Mutating an antibody Fv against YbeY

The target is the bacterial endoribonuclease YbeY: MKLVIQNVSGQRLPGKTSAILNKIFNKFFSKKLKEITVRFVSDRQMIELNGQFKNKKYSTDVLAFDSGDIAVCIDAAKRQCRELKHSLRRELLHLAVHGLLHIEGMSDDTEKKRELMNIKTEKLLDASASR

The starting binder is an antibody Fv: VH: EVQLVQSGAEVKKPGASVKVSCKASGYIFTGHYMYWVRQAPGQGLEWIGEINVEDLKTNFNEKFKSRATLTVDTSTSTAYLELSSLRSEDTAVYYCARLSFKAYWGQGTLVTVSS VL: DIQMTQSPSSLSASVGDRVTITCKASQNVDSWLAWFQQKPGKAPKGLIRSATILESGVPSRFSGSGSGTDFTLTISSLQPEDFATYYCQQAYNYPETFGQGTKVEIK

The two are predicted to dock like this:
């Protein structure tokens, strides 16, 4: 039950992003998930990943793989946090937790399942501030 | 539950200033933007500006930029809008809002500017 | 500034009718568009975010569609509690702007 966090994007993460993500993982996921890697990537890196594995030629916000690898696009998070009207740190954590929930077995292939995943993600983020 | 509770109605003379408060509860105050919107009587909604409570950066509608100040007090989870050099056309209901994922609005604060 | 134009400005409809409200942006706003409902004397209430995503707790008779410059809010079967004014809002560029509103009245 190990979380590895890597920032290969060439951009600085907001302070405490990794520490909070580790806290969330240890509190809510470490008994269910084994070796998980969360990698923060750029648009260019995400386009390459999406093209290689999804046959798409554009960036996306998060990709989660059955191998336990999660890629979170910092550039997408920067755009989305303005639209979503919350902090960049909160958006990065949201996308990473969304990836963790996918690997755990949740799906978002219907509107109701997507809303349940969003609700659970938000609850986990809010609970990480307690203690 | 998320709540945004605003200060009470105010009556001001032209040229005065007003400071409206918005006390937040039920969520992580520093994880979200706080928005300010106003609505003149019988009119639509007008965006005043926003503050990112994490880094304190602000963006304003240019119309208000020289007269409006957005601040926060994280120890009380309270946001403030101060609007100076008031004119009669500033008579409106002023709202604070947290708009991320699910929108939450304060109850509104009526500011009346009359001589 | 990006101007948001709603059509119609007002409408009357019967319970059970399908109601469609449009919002046109003067420039591309991608999917950075929200819809709000406001009843007289009340604060606005969020309905749709990101053009198409229904907020939690909003009845499924509400739906949003569109991207770029042309957006639609649809109420598939109007209910008595849907009597309100509806606003669209873009957050793509500063200043953020609202449409002028669409008043929905029940016959």
């Amino acid at each position: 039950m190990k979380l590895v966090i890597q920032n290969v994007s060439g951009q600085r993460l907001p302070g405490k992003t990794s520490a909070i993500l580790n806290k969330i993982f240890n509190k809510f996921f470490s008994k269910k998930l084994k070796e998980i890697t969360v990698r923060f990537v750029s648009d260019r890196q995400m386009i390459e990943l999406n093209g290689q594995f999804k046959n798409k030629k554009y960036s996306t916000d998060v990709l989660a793989f059955d191998s336990g690898d999660i890629a979170v696009c910092i550039d997408a998070a920067k755009r989305q946090c303005r639209e979503l009207k919350h902090s960049l740190r909160r958006e990065l954590l949201h996308l990473a937790v969304h990836g963790l929930l996918h690997i755990e077995g949740m799906s978002d292939d219907t509107e109701k399942k997507r809303e349940l995943m969003n609700i659970k993600t938000e609850k986990l983020l809010d609970a990480s501030a307690s203690r | 539950e998320v709540q945004l509770v605003q200060s009470g109605a105010e009556v001001k003379k032209p040229g005065a200033s007003v400071k409206v408060s918005c006390k937040a509860s039920g969520y992580i105050f520093t994880g979200h933007y706080m928005y300010w919107v106003r609505q003149a009587p019988g009119q639509g909604l007008e965006w005043i500006g926003e503050i990112n409570v994490e880094d304190l950066k602000t963006n304003f509608n240019e119309k208000f930029k020289s007269r409006a100040t957005l601040t926060v007090d994280t120890s009380t989870s309270t946001a403030y809008l101060e609007l100076s050099s008031l004119r009669s056309e500033d008579t409106a209901v002023y709202y604070c809002a947290r708009l991320s994922f699910k929108a939450y609005w304060g109850q509104g604060t009526l500011v009346t500017v009359s001589s | 500034d990006i101007q948001m134009t709603q059509s119609p400005s007002s409408l009357s409809a019967s319970v059970g009718d399908r109601v469609t409200i449009t919002c046109k942006a003067s420039q591309n706003v991608d999917s950075w568009l929200a819809w709000f409902q406001q009843k007289p004397g009340k604060a606005p209430k969020g309905l749709i975010r990101s053009a198409t995503i229904l907020e939690s707790g909003v009845p499924s008779r509400f739906s949003g569609s569109g991207s770029g410059t042309d957006f639609t809010l649809t109420i598939s079967s109007l209910q008595p509690e849907d009597f309100a004014t509806y606003y669209c809002q873009q957050a793509y560029n500063y200043p953020e702007t609202f449409g002028q509103g669409t008043k929905v009245e029940i016959k």

The site centers on the target's K85–S87 loop and the helices around it. Initially, the binder's heavy chain (HC) grips the loop, while its light chain (LC) lies beside target R82 and E83. Binder residues carry the prefix HC or LC and are numbered sequentially along each chain; unprefixed residues belong to the target.

All structures and binding effects here come from a prediction model, not from bench experiments. Each trial mutates the parent, meaning the best design so far.

Problem 1. In CDR-H1, HC G31 makes a backbone hydrogen bond with S87. In CDR-L3, LC Y94 only grazes R82. Is the HC G31D/LC Y94F variant predicted to bind worse than the parent?

Solution. No, it is predicted to bind better, and it becomes the parent. HC D31 keeps the backbone bond and adds salt bridges to R89 and R90, although HC H32 loses contact with R90. LC F94 packs against R82. An acid beside arginines is a plausible gain, but this trial cannot divide the credit between the mutations.

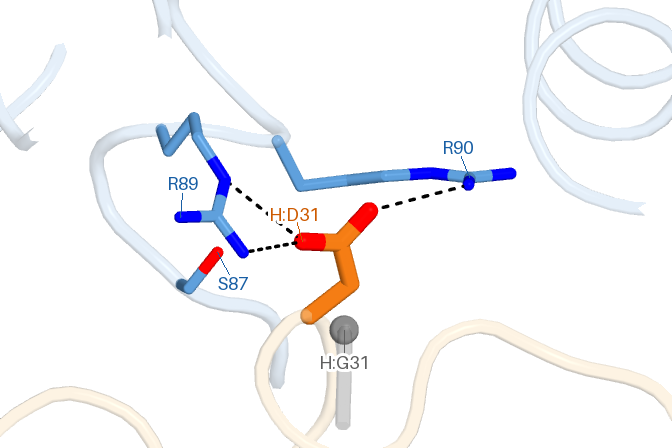
HC G31D near target S87, R89 and R90, with the old side chain in gray, the new one in orange and target residues in blue. In every panel, a dashed line is a polar contact in that particular model; the discussion ignores those that don't recur across predictions.

Problem 2. HC D31 now bonds with S87 and pairs with R89 and R90. Does HC D31R disrupt the modelled association with the target?

Solution. Yes, severely. The model finds no dependable binding arrangement. The likely cause is a long, positive side chain facing positive target residues.

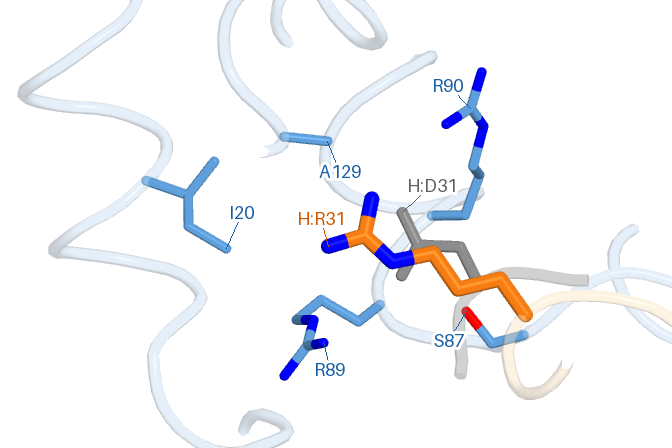
HC D31R with target S87, R89 and R90.

Problem 3. HC T30, in CDR-H1, hydrogen-bonds to R89. Describe the change in predicted affinity resulting from HC T30D.

Solution. Predicted affinity holds about steady, and the parent stays. A salt bridge to R89 replaces the hydrogen bond. It may add little because HC D31 already pairs with that arginine.

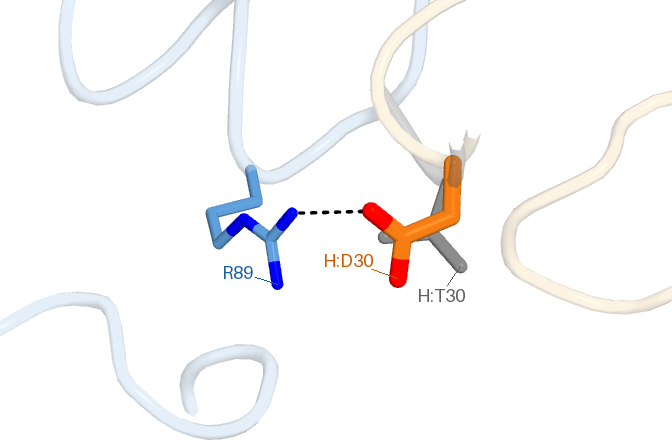
HC T30D with target R89.

Problem 4. HC Y35, at the end of CDR-H1, packs against K85. Is HC Y35H predicted to be a stronger binder?

Solution. No, it is expected to bind about as well, and the mutation is not kept. Histidine also packs against K85, suggesting that either ring can support the lysine's side chain.

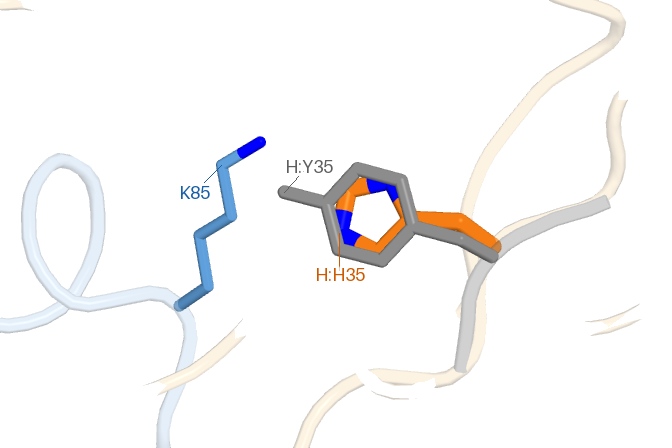
HC Y35H with target K85.

Problem 5. LC F94 rests against R82. Does LC F94E weaken or strengthen the binder's predicted grip?

Solution. It weakens it. The glutamate gives up R82 for a salt bridge to K85, while HC E50 gains packing with K85 and LC W32 with L84. These contacts apparently do not repay the loss of the ring, perhaps because LC E96 already pairs with K85 in the parent.

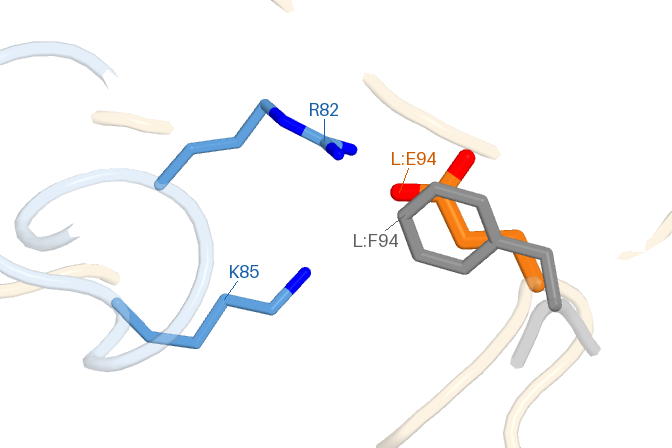
LC F94E with target R82 and K85.

Problem 6. HC S100, in CDR-H3, sits against K85. Is HC S100V predicted to harm binding?

Solution. Yes, it is likely to be very harmful. The complex can no longer be modelled with confidence. Branched, nonpolar valine may be a poor fit where a small polar residue approaches the target loop.

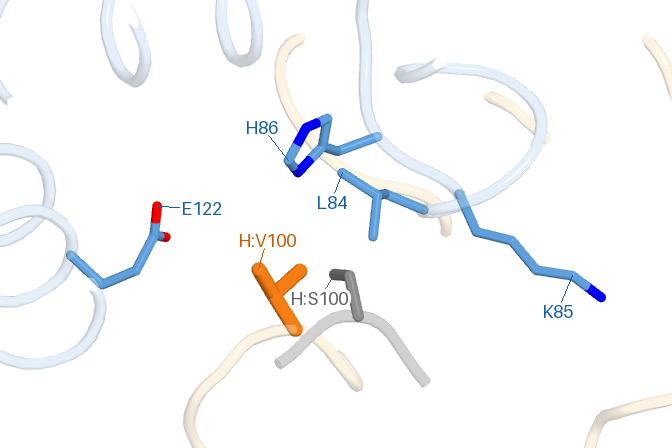
HC S100V with target L84, K85, H86 and E122.

Problem 7. In CDR-H1, HC I28 touches A129, while HC Y33 packs against K85 and H86 and makes a backbone hydrogen bond with K85. Is HC I28E/Y33A predicted to bind worse than the parent?

Solution. Yes, far worse, and no reliable placement emerges. Either the charge at a nonpolar contact or the removal of the ring could be responsible.

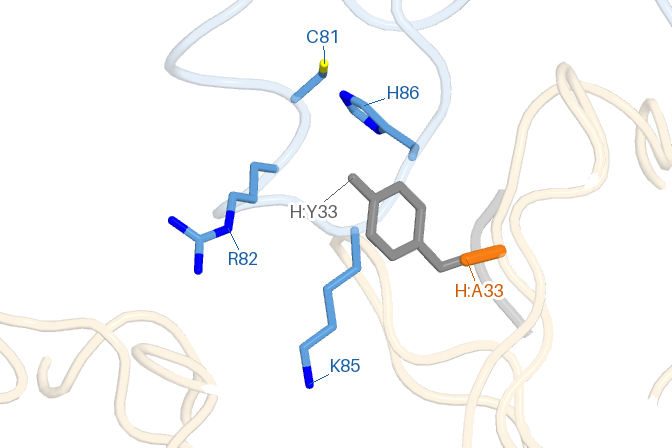
HC Y33A with target R82, K85 and H86.

Problem 8. The parent retains HC Y33 against K85 and H86. Does HC Y33T alone disrupt the modelled association?

Solution. Yes, badly, leaving the binder's position uncertain. Threonine has a hydroxyl but no broad ring, so the tyrosine's packing is probably what matters. Losing that packing could also account for the previous result, leaving the effect of HC I28E unknown.

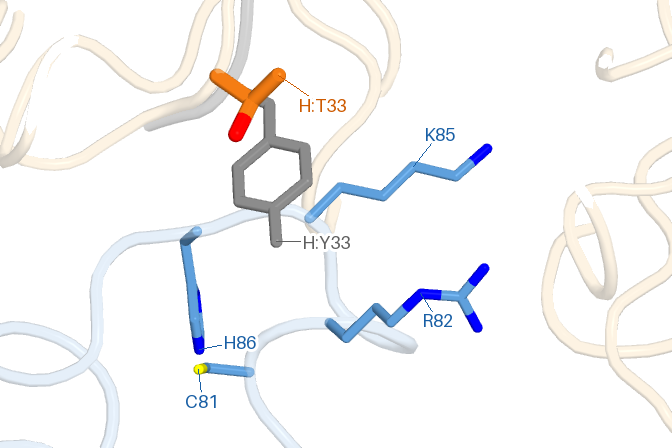
HC Y33T with target R82, K85 and H86.

Problem 9. Return to HC D31, which contacts S87, R89 and R90. Describe the change in predicted affinity resulting from HC D31L.

Solution. Predicted affinity falls sharply, with no convincing complex. Leucine resembles aspartate in shape but cannot form salt bridges. Since glycine is tolerated here, the trouble is probably nonpolar bulk as well as the missing charge.

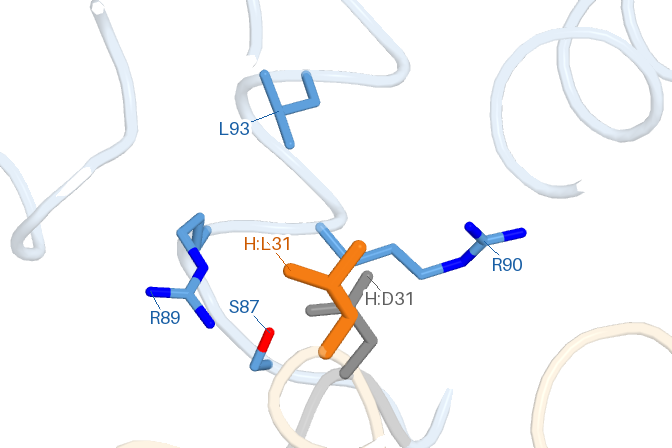
HC D31L with target S87, R89, R90 and L93.

Problem 10. HC D31 still pairs with R89 and R90. Is HC D31W predicted to be a stronger binder?

Solution. No, it is predicted to be much weaker, and the model cannot place it reliably. Tryptophan can stack against arginine, but here that seems no substitute for a compact acid.

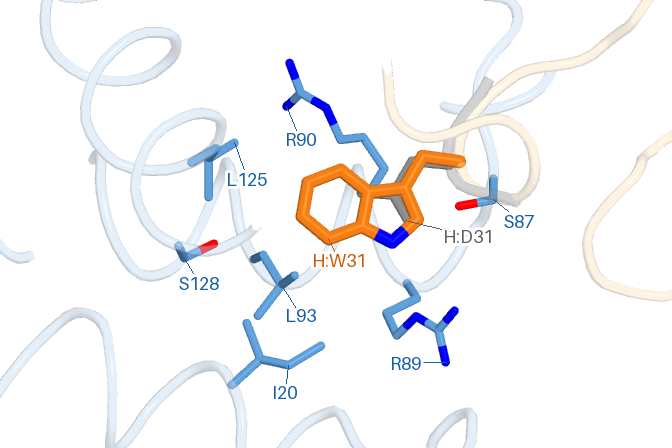
HC D31W with target I20, S87, R89, R90 and L93.

Problem 11. LC A91, in CDR-L3, hydrogen-bonds to R82 through its backbone. Does LC A91S weaken or strengthen the predicted grip?

Solution. It strengthens it greatly, and this variant becomes the parent. The bond to R82 remains, and the salt bridge between LC E96 and K85 disappears. The contacts do not explain the gain.

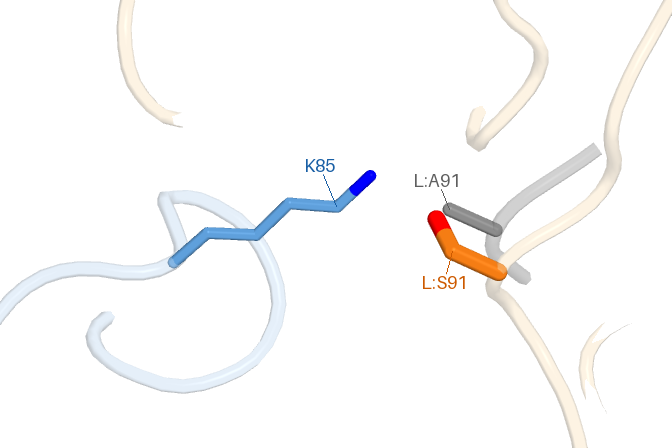
LC A91S with target K85.

Problem 12. LC R49, a framework residue, forms a salt bridge with E115. Is LC R49T predicted to harm binding?

Solution. Yes, it is likely to do serious harm. Threonine makes no lasting contact with the target, presumably because it lacks arginine's reach and charge.

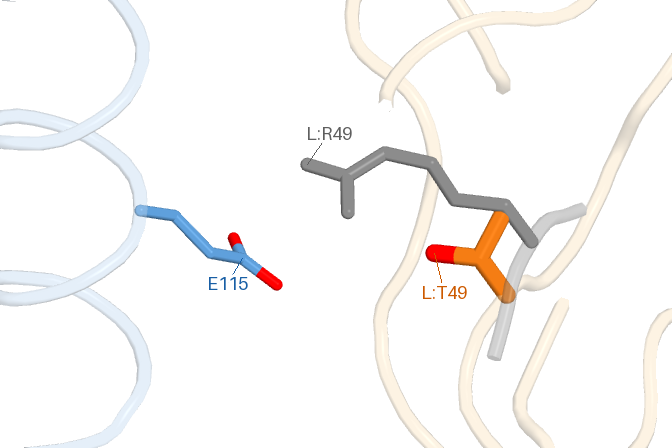
LC R49T with target E115.

Problem 13. HC F101, in CDR-H3, packs against N118, I119 and E122. Is HC F101R predicted to bind worse than the parent?

Solution. No, it is predicted to bind better, and it becomes the parent. The arginine forms a salt bridge with E91, hydrogen-bonds to H94 and packs against L84 and H94.

The binder also shifts. HC E50 now pairs with K85, HC L99 packs against K85, and HC H32 meets H86. HC T30 and HC D31 release R89, and HC E54 loses a bond to the L88 backbone. The gain probably reflects both the new charge pair and this reseating.

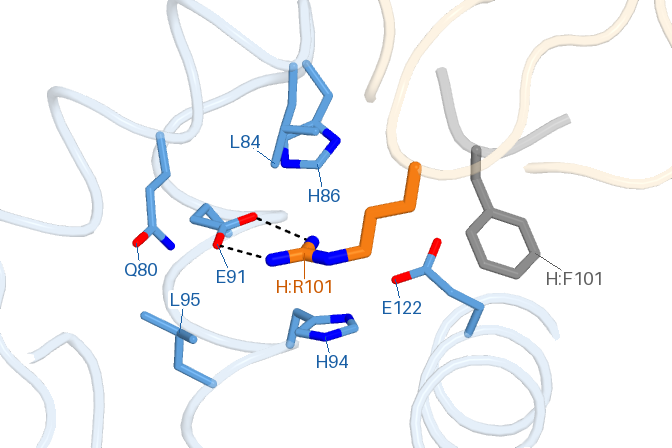
HC F101R with target L84, E91, H94 and E122.

Problem 14. HC D31 now pairs with R90 and R131 and keeps its backbone bond with S87. LC W32, in CDR-L1, packs against R82 and E83. Does HC D31W/LC W32H disrupt the modelled association?

Solution. Yes, strongly. HC W31 still bonds with S87 and packs against I20, R89, R90 and L93, but the aspartate's salt bridges are gone. LC H32 touches only E83. HC E50 gains packing with K85 and HC E54 pairs with R89, while HC R98 comes close to the like-charged R90. Trial 10 makes HC D31W a likely contributor, but LC W32H is never tested alone.

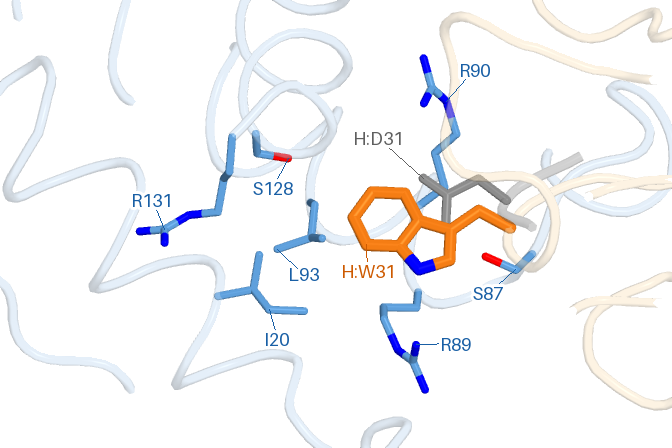
HC D31W with target I20, S87, R89, R90 and R131.

The best design comes from trial 13 and carries HC G31D/F101R and LC A91S/Y94F. It is predicted to bind far better than the starting Fv, and its interface is modelled with confidence.

Its sequence is: VH: EVQLVQSGAEVKKPGASVKVSCKASGYIFTDHYMYWVRQAPGQGLEWIGEINVEDLKTNFNEKFKSRATLTVDTSTSTAYLELSSLRSEDTAVYYCARLSRKAYWGQGTLVTVSS VL: DIQMTQSPSSLSASVGDRVTITCKASQNVDSWLAWFQQKPGKAPKGLIRSATILESGVPSRFSGSGSGTDFTLTISSLQPEDFATYYCQQSYNFPETFGQGTKVEIK

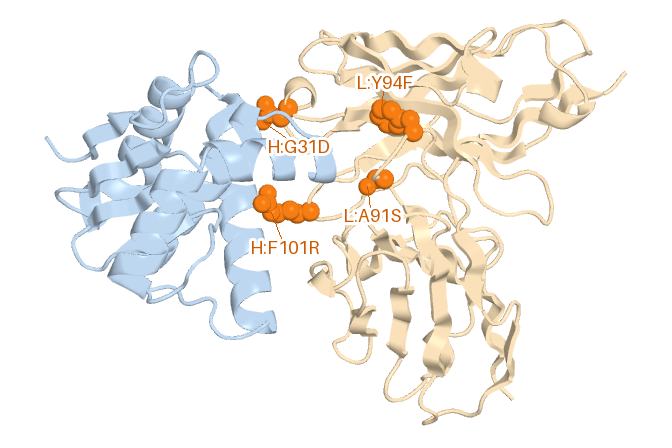
The final complex, with the target in pale blue, the binder in pale orange and side chains that differ from the start as orange spheres.

The predictions favor a binder that encloses the target's K85–S87 loop. HC Y33 supplies an aromatic ring and HC S100 a small polar side chain, while HC E50 and LC E96 both pair with K85 in the final model. Around the loop, they favor a compact acid at HC 31 facing R90, arginine at HC 101 reaching E91 and H94, and a ring at LC 94. They also favor serine at LC 91, for reasons that remain unclear, and arginine at LC 49, which ends up against L84. HC 30 tolerates aspartate and HC 35 histidine.

The predictions argue against positive or bulky nonpolar residues at HC 31, valine at HC 100, and short side chains at HC 33 or LC 49. Adding an acid beside a target residue that already has a charged partner, as at HC 30 and LC 94, brings no predicted benefit in these trials.